Variants of a minibinder against an archaeal dual specificity phosphatase

The target was a dual specificity protein phosphatase family protein from Archaea.

Target sequence: MADMDEIYKIDDNLYIGAYWPRLNFEKIEEAGITAIVNLMENRHYMPPMGKFAYLYRGFPDNTYPPHEHIEEILNFMHKHIKEKKGKVLVHCAMGISRSGGIIIAWLLKENPSWSWSDAMNYVWNSRQILPAVEIRESILDFFESREGKRRKL

Starting binder sequence: VPPGSPEGRRRAKKRREDEQEAKRIKFILKIVMKAIKKSGGKYRAPLIKLFRRLKRQLKRLID

Structure prediction before any mutation:
């Protein structure tokens, strides 16, 4: 079923991707993606000038992402998905852990009644993800601080 | 611990959650192994590192 591809469509406005095996900007552009979030610990590239809105907020995999990063990323995604009605690619190195976690954070924001598992199951149909425990815990803590209750797993 | 007690219900819920997480990890391990087999040498090391971490995580859940 799942393969190591560079991008996967989750829904009309949302893509998850991997820098490995390669990041193909022509395919990204052909999908209609206009905004990119890079979550890798090191930047590794700059996208073609003038083609994409680009946010770099990297962190090491298997670590607890700062809530400031989560907030900045979700604000960027809101602008480009909800305000501009565009398509956003969120990627890390493998498209499994860091990007998977951020995609779940977005889905939890958009769906206040969803548990972590609800968001996991939604993404799983398009890309099999497994965010590191540290990433999951940071995201659950982030929403708990904002909502006054902890989302269920 | 009686299975119907509050503590018994908490333990049963945790076991079900651990079982679901273990199933996801096992599935991802298959995907990562396939990617290792398909990858060239330059991508193999990061995939093997991921595989080993997932194996340890799975062992802790089964344990």
């Amino acid at each position: 079923m799942a393969d190591m591809d560079e991008i996967y469509k989750i829904d009309d406005n949302l893509y998850i991707g991997a820098y490995w095996p390669r990041l193909n900007f022509e395919k990204i552009e052909e999908a209609g993606i206009t905004a990119i979030v890079n979550l890798m610990e090191n930047r590794h590239y700059m996208p073609p000038m003038g083609k994409f809105a680009y946010l770099y907020r990297g962190f090491p995999d298997n670590t607890y992402p700062p809530h400031e990063h989560i907030e900045e990323i979700l604000n960027f995604m809101h602008k480009h998905i909800k305000e501009k009605k565009g398509k956003v690619l969120v990627h890390c190195a493998m498209g499994i852990s860091r990007s998977g976690g951020i995609i779940i954070a977005w889905l939890l924001k958009e769906n206040p009644s969803w548990s972590w598992s609800d968001a996991m199951n939604y993404v799983w149909n398009s890309r099999q993800i497994l965010p590191a425990v540290e990433i999951r815990e940071s995201i659950l803590d982030f929403f708990e601080s904002r909502e006054g209750k902890r989302r269920k797993l | 611990v009686p299975p119907g007690s509050p503590e018994g219900r908490r333990r049963a819920k945790k076991r079900r959650e651990d079982e679901q997480e273990a199933k996801r990890i096992k599935f991802i391990l298959k995907i990562v192994m396939k990617a290792i087999k398909k990858s060239g040498g330059k991508y193999r090391a990061p995939l093997i590192k991921l595989f080993r971490r997932l194996k340890r995580q799975l062992k802790r859940l089964i344990d």

Every structure and binding outcome here came from computer predictions, and none was measured.

In the first step, where methionine stood in place of the binder's Gln20, predicted affinity was about the same. The glutamine, on helix 1, had only grazed the target's Ser117, and methionine found no lasting partner. There was apparently little to gain or lose, and the starting sequence remained the working design, the one on which the next mutation was made.

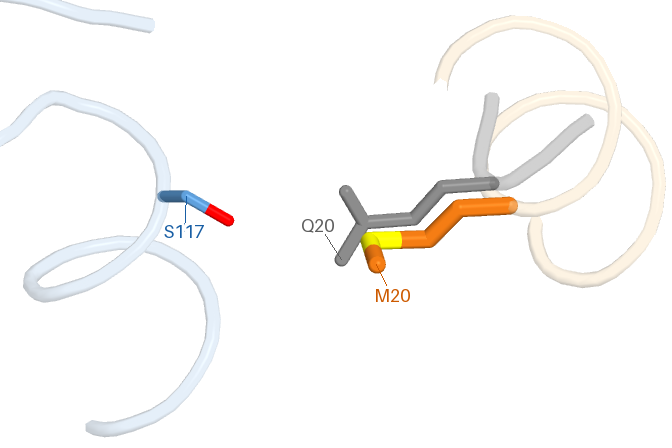
Methionine in place of Gln20 near target Ser117, with the old side chain gray, the new one orange and the target's residues blue. Dashes in these pictures mark polar contacts in a single prediction; a bond that most other predictions lack is treated as absent in the text.

For methionine in place of Arg24, the prediction was a setback. This helix 1 arginine had rested against the target's Met120 and Trp124 while hydrogen bonding to Asn121. Methionine offers a long, greasy chain but lacks arginine's polar tip, which may have been the trouble. The variant could not be placed reliably on the target, so its contacts were unknown, and arginine stayed.

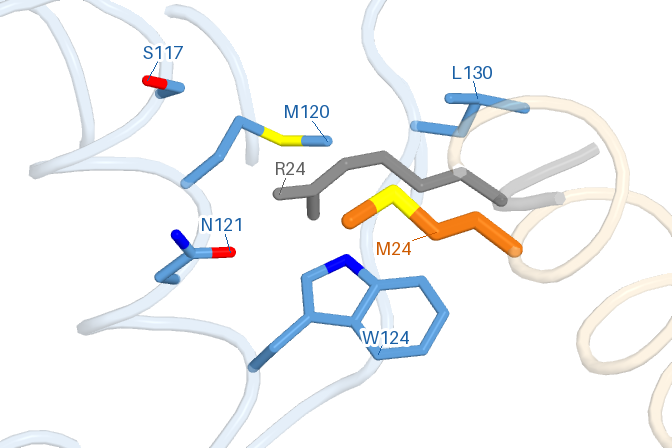
Methionine in place of Arg24, with target Ser117, Met120, Asn121, Trp124 and Leu130.

According to the structural model, valine in place of Lys42 left binding essentially unaffected. The lysine, on helix 2, had brushed the target's Trp20. Valine made no consistent contact, although the binder's Leu47 now reached that tryptophan. The mutation was not kept.

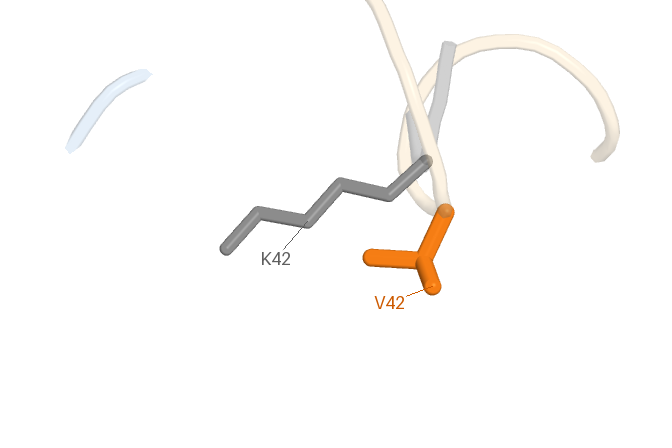
Valine in place of Lys42, with the old binder laid onto the new pose and no target residue close enough to be drawn.

Where serine stood in place of Arg24, predicted affinity slipped. Serine can form hydrogen bonds, but it is probably too short to cover the target's Met120 and Trp124 or reach Asn121 as arginine had. With no trustworthy arrangement of the complex, that remained an inference. The working design was unchanged.

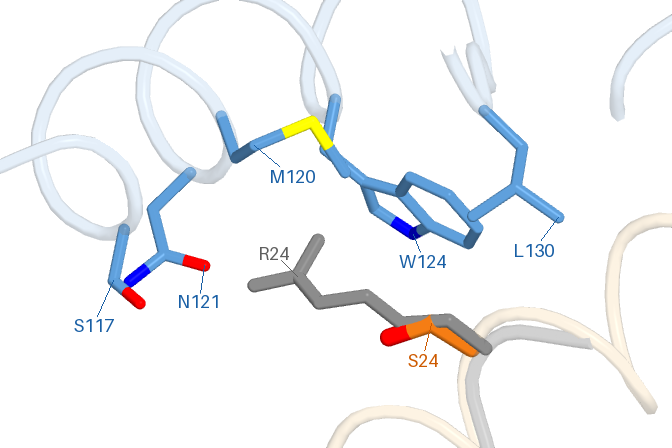
Serine in place of Arg24, laid onto the earlier design's pose, with target residues including Met120, Asn121 and Trp124.

Isoleucine in place of Arg53 amounted to a predicted setback. From helix 2, the arginine had leaned on the target's Asn62, hydrogen bonded to it and formed a salt bridge with Glu134. A branched hydrocarbon can supply neither polar interaction, a plausible reason for the loss, though the model settled on no dependable placement. Arginine was retained.

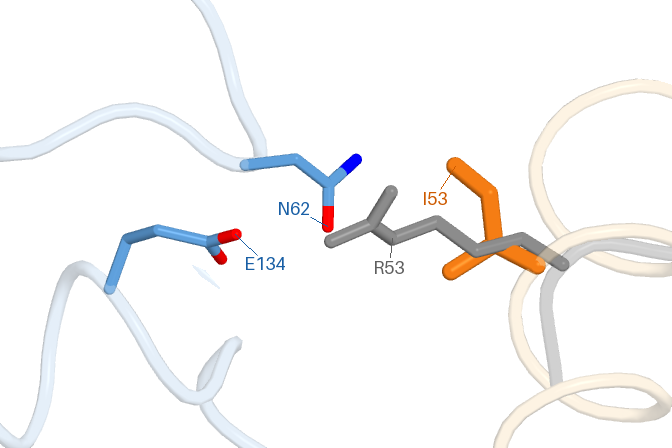
Isoleucine in place of Arg53, with target Asn62 and Glu134.

In the structural model, isoleucine in place of Phe27 increased binding to the target. Both side chains, on helix 1, lay against the target's Trp124 and Gln128, but the neighboring binder residue Ile28 now also met the target's Ile129. Perhaps trading a bulky ring for a compact hydrophobic group let the helix sit more snugly. Ile27 entered the working design.

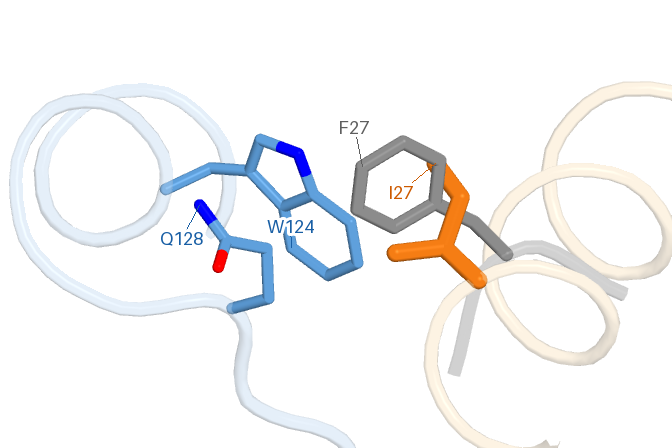
Isoleucine in place of Phe27, with target Trp124 and Gln128.

With histidine in place of Arg24, the binder's computed affinity fell. Histidine still touched the target's Trp124, but gave up Met120 and the hydrogen bond to Asn121, and the binder's Ile28 came away from Trp124. The short ring seemed unable to span the patch that arginine covered, and the mutation was dropped.

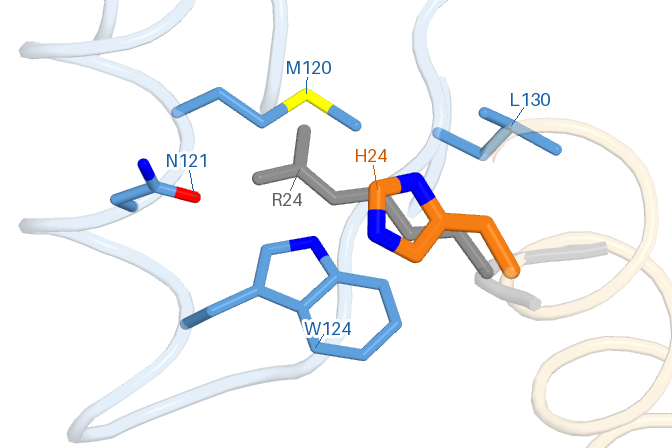
Histidine in place of Arg24, with target Met120, Asn121, Trp124 and Leu130.

For lysine in place of Arg53, the prediction was a neutral change. In the working design at this point, arginine lay against the target's Asn62 and hydrogen bonded to it, and lysine did both as well. Set beside the isoleucine result, this suggested that a long, positively charged hydrogen bond donor was what mattered. The working design kept arginine.

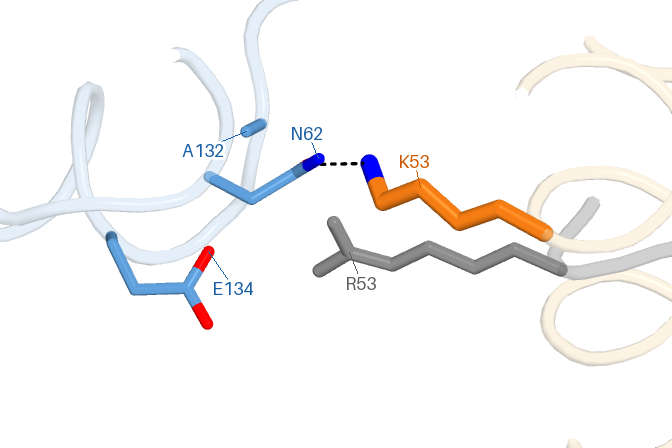
Lysine in place of Arg53, with target Asn62, Ala132 and Glu134.

According to the model, glutamate in place of Pro46 greatly increased binding. The proline, in helix 2, had made no persistent contact, whereas glutamate settled against the target's Trp20. The binder's Lys42 also engaged Trp20 and its Ile31 met the target's Met4, while its Ile28 lost the target's Ile129. Proline lacks the backbone hydrogen that helices use for bonding, so removing it may have steadied the helix in addition to providing a new contact. Glu46 was carried forward alongside Ile27.

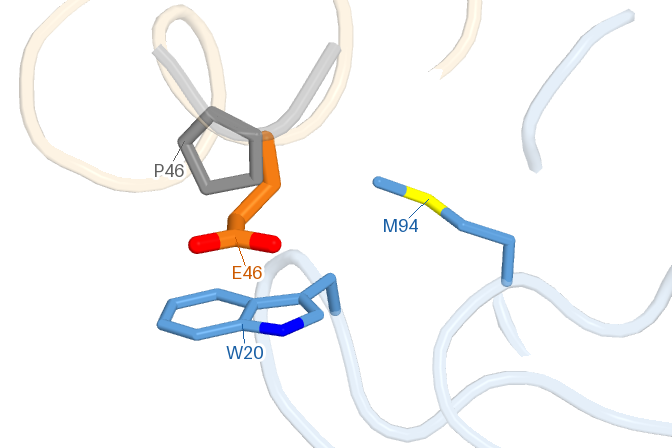
Glutamate in place of Pro46, with the old binder laid onto the new pose, beside target Trp20 and Met94.

Where leucine stood in place of Ile28, predicted affinity was roughly preserved. This helix 1 isoleucine had nestled among the target's Ile96, Trp124, Gln128 and Leu130. Leucine kept all but Trp124, and the hydrogen bond from the binder's Arg53 to the target's Asn62 disappeared. The largely hydrophobic site apparently accepted either isomer, and Ile28 stayed.

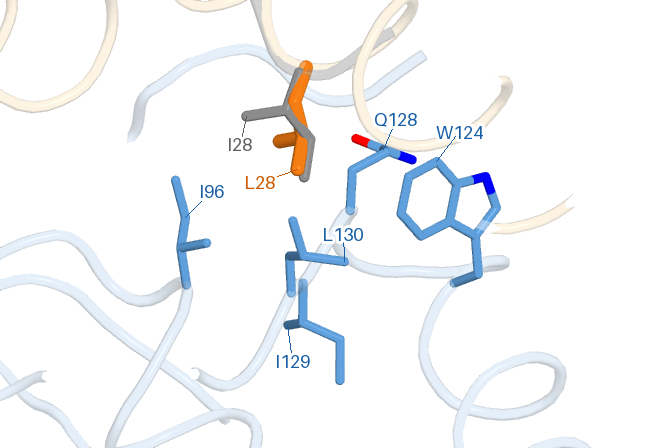
Leucine in place of Ile28, with target Ile96, Trp124, Gln128, Ile129 and Leu130.

The computed verdict on lysine in place of Tyr43 was a setback. The tyrosine, on helix 2, had spread across the target's Trp20, Pro21 and Met94, and lysine held only Trp20. The binder's Ile31 and Leu50 also parted from the target's Met4 and Met94, respectively. A thin, charged chain was probably a poor substitute for a broad ring on this nonpolar surface, and tyrosine remained.

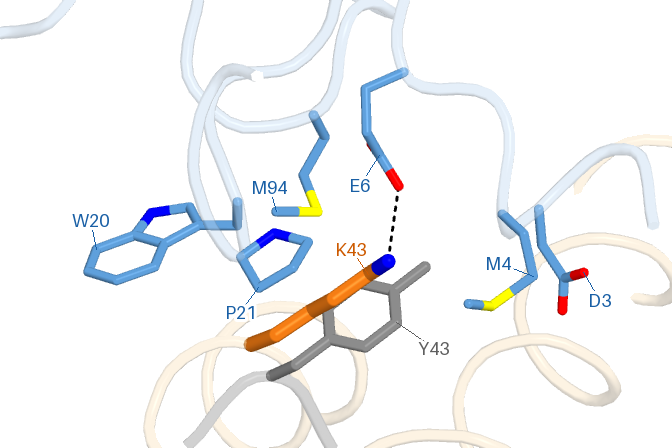
Lysine in place of Tyr43, with target residues including Met4, Trp20, Pro21 and Met94.

As modelled, threonine in place of Gln57 left binding much as it was. The glutamine, on helix 2, had only skimmed the target's Leu130, and the shorter threonine had no regular partner. So faint a contact seemed to count for little, and the working design stood.

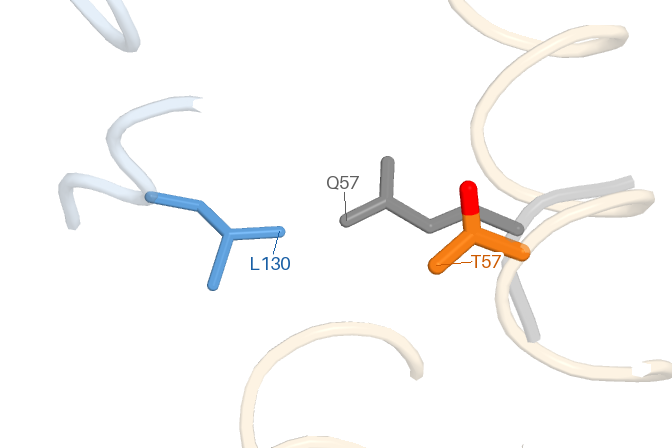
Threonine in place of Gln57, with target Leu130.

With glutamate in place of Leu50, predicted affinity climbed. The leucine, on helix 2, had touched the target's Met94. Glutamate reached both Met94 and Ile96, although it brought its negative charge near the target's Asp61, which would ordinarily be unfavorable. Elsewhere, the binder's Glu21 gained a salt bridge to the target's Arg136, its Leu54 met the target's Leu130, and its Arg53 switched its hydrogen bond from Asn62 to the Leu130 backbone. The binder's Ala35 lost the target's Met4. The wider gains may have outweighed the repulsion, and Glu50 joined the working design.

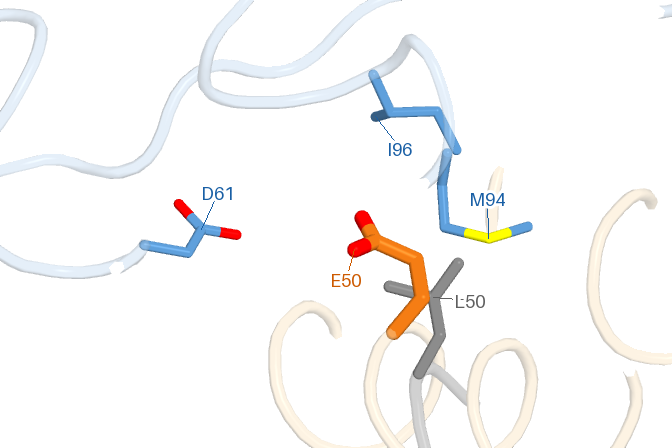
Glutamate in place of Leu50, with target Asp61, Met94 and Ile96.

Glutamine in place of Arg24 came out as a predicted setback. It kept the target's Trp124 but lost Met120 and the hydrogen bond to Asn121, and the binder shifted. Although the binder's Ile27 regained the target's Gln128, its Glu17, Glu21 and Ile25 separated from the target's Leu153, Arg136 and Leu130, respectively. Like the other replacements here, glutamine lacked arginine's combination of reach and positive charge, which may explain why none matched it. Arg24 stayed.

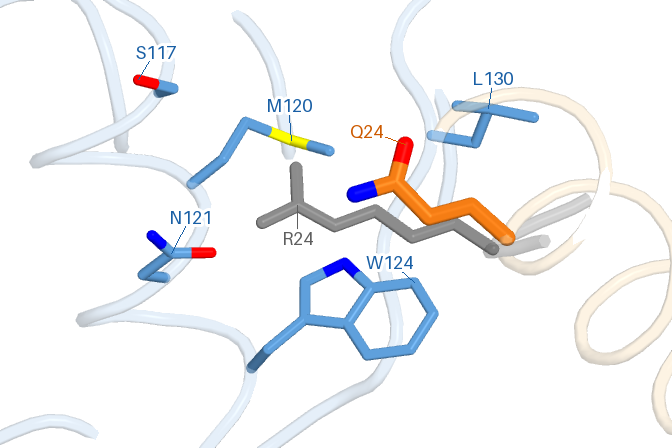
Glutamine in place of Arg24, with target Ser117, Met120, Asn121, Trp124 and Leu130.

According to the structural model, leucine in place of Lys38 decreased binding. The lysine, on helix 1, had no stable contact, and leucine only glanced off the target's Met1 and Trp20. Yet the binder moved. Its Ile27 and Ser39 met the target's Gln128 and Trp20, and its Glu50 hydrogen bonded to the target's Asn62, while its Glu17, Glu21 and Ile25 lost the same partners as in the previous step. Those losses may have been the cost, though the local contacts did not explain the movement. Lysine was retained.

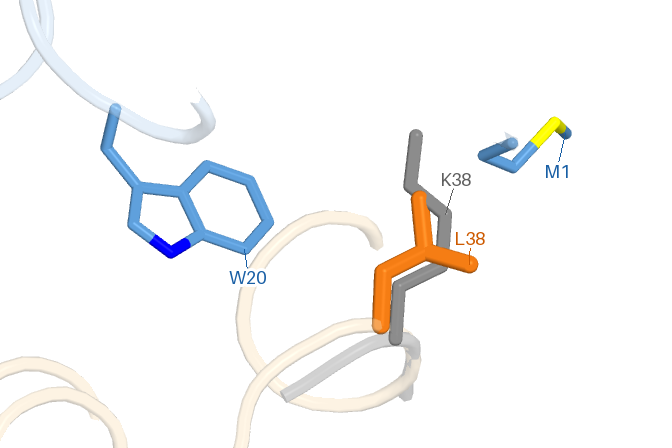
Leucine in place of Lys38, with the old binder laid onto the new pose, beside target Met1 and Trp20.

Where isoleucine stood in place of Glu46, expected affinity slipped. Isoleucine kept the target's Trp20 and added Met94, and the binder's Arg53 recovered its hydrogen bond to the target's Asn62. However, the binder's Tyr43 lost Met94, its Glu50 lost Ile96, and its Glu21 lost the salt bridge to Arg136. The branched side chain may have gained contact at its neighbors' expense, which suggested that this position needed more than the absence of proline. Glutamate stayed.

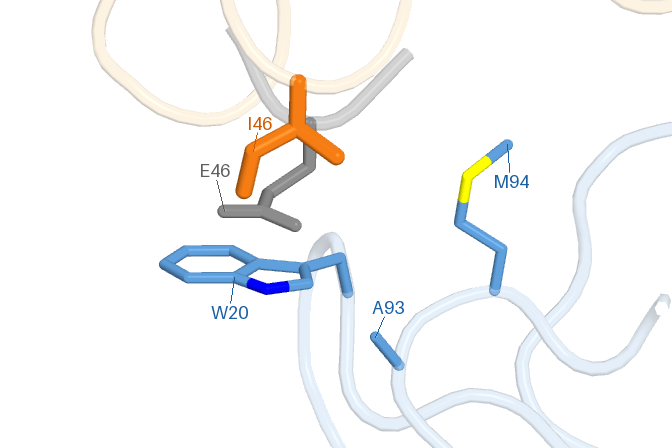
Isoleucine in place of Glu46, with target Trp20, Ala93 and Met94.

For threonine in place of Glu50, the prediction was a setback. Threonine removed the like charge near the target's Asp61, but it left Ile96 and scarcely reached Met94. The binder shifted, restoring its Ile27 contact with Gln128 and its Arg53 hydrogen bond to Asn62, while its Glu17, Glu21 and Ile25 came away from the target's Leu153, Arg136 and Leu130. Reach appeared to matter more here than avoiding the repulsion, and the mutation was set aside.

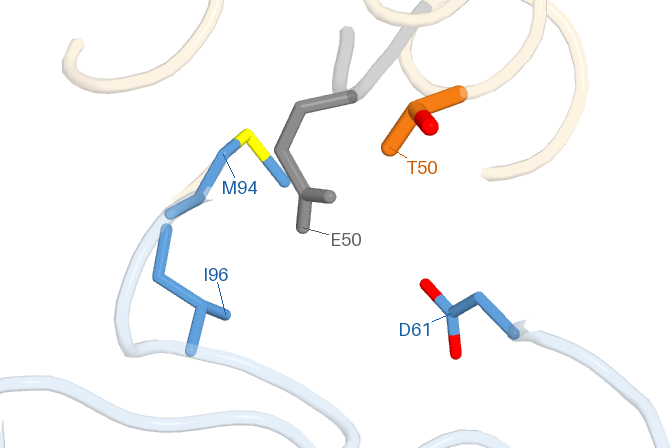
Threonine in place of Glu50, with target Asp61, Met94 and Ile96.

The best design overall carried isoleucine in place of Phe27, glutamate in place of Pro46 and glutamate in place of Leu50. It was predicted to bind far better than the start, and its interface was modelled with confidence.

Final binder sequence: VPPGSPEGRRRAKKRREDEQEAKRIKIILKIVMKAIKKSGGKYRAELIKEFRRLKRQLKRLID

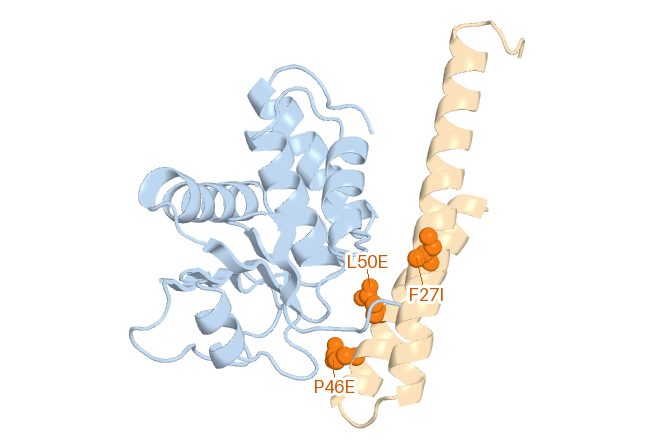
The whole final complex, with the target pale blue, the binder pale orange and the side chains that differ from the start as orange spheres.

On the binder's helix 1, the predictions favored arginine at position 24, lying across the target's Met120 and Trp124 and hydrogen bonding to Asn121. Beside it they favored compact hydrophobic side chains, with isoleucine at 27 against Trp124, and isoleucine or leucine at 28 against Gln128 and Leu130. On helix 2, they favored tyrosine at 43 over the target's Trp20, Pro21 and Met94, glutamate at 46 against Trp20, glutamate at 50 reaching Met94 and Ile96, and arginine or lysine at 53 near Asn62. Binder positions 20, 42 and 57 were indifferent to the mutations tried.

The predictions argued against replacing the binder's Arg24, and against lysine at 43, proline at 46 or a short side chain such as threonine at 50. Nor did they reward hydrophobicity for its own sake, since leucine at 38 or 50 and isoleucine at 46 or 53 each fared worse than the charged residue that the best design held there.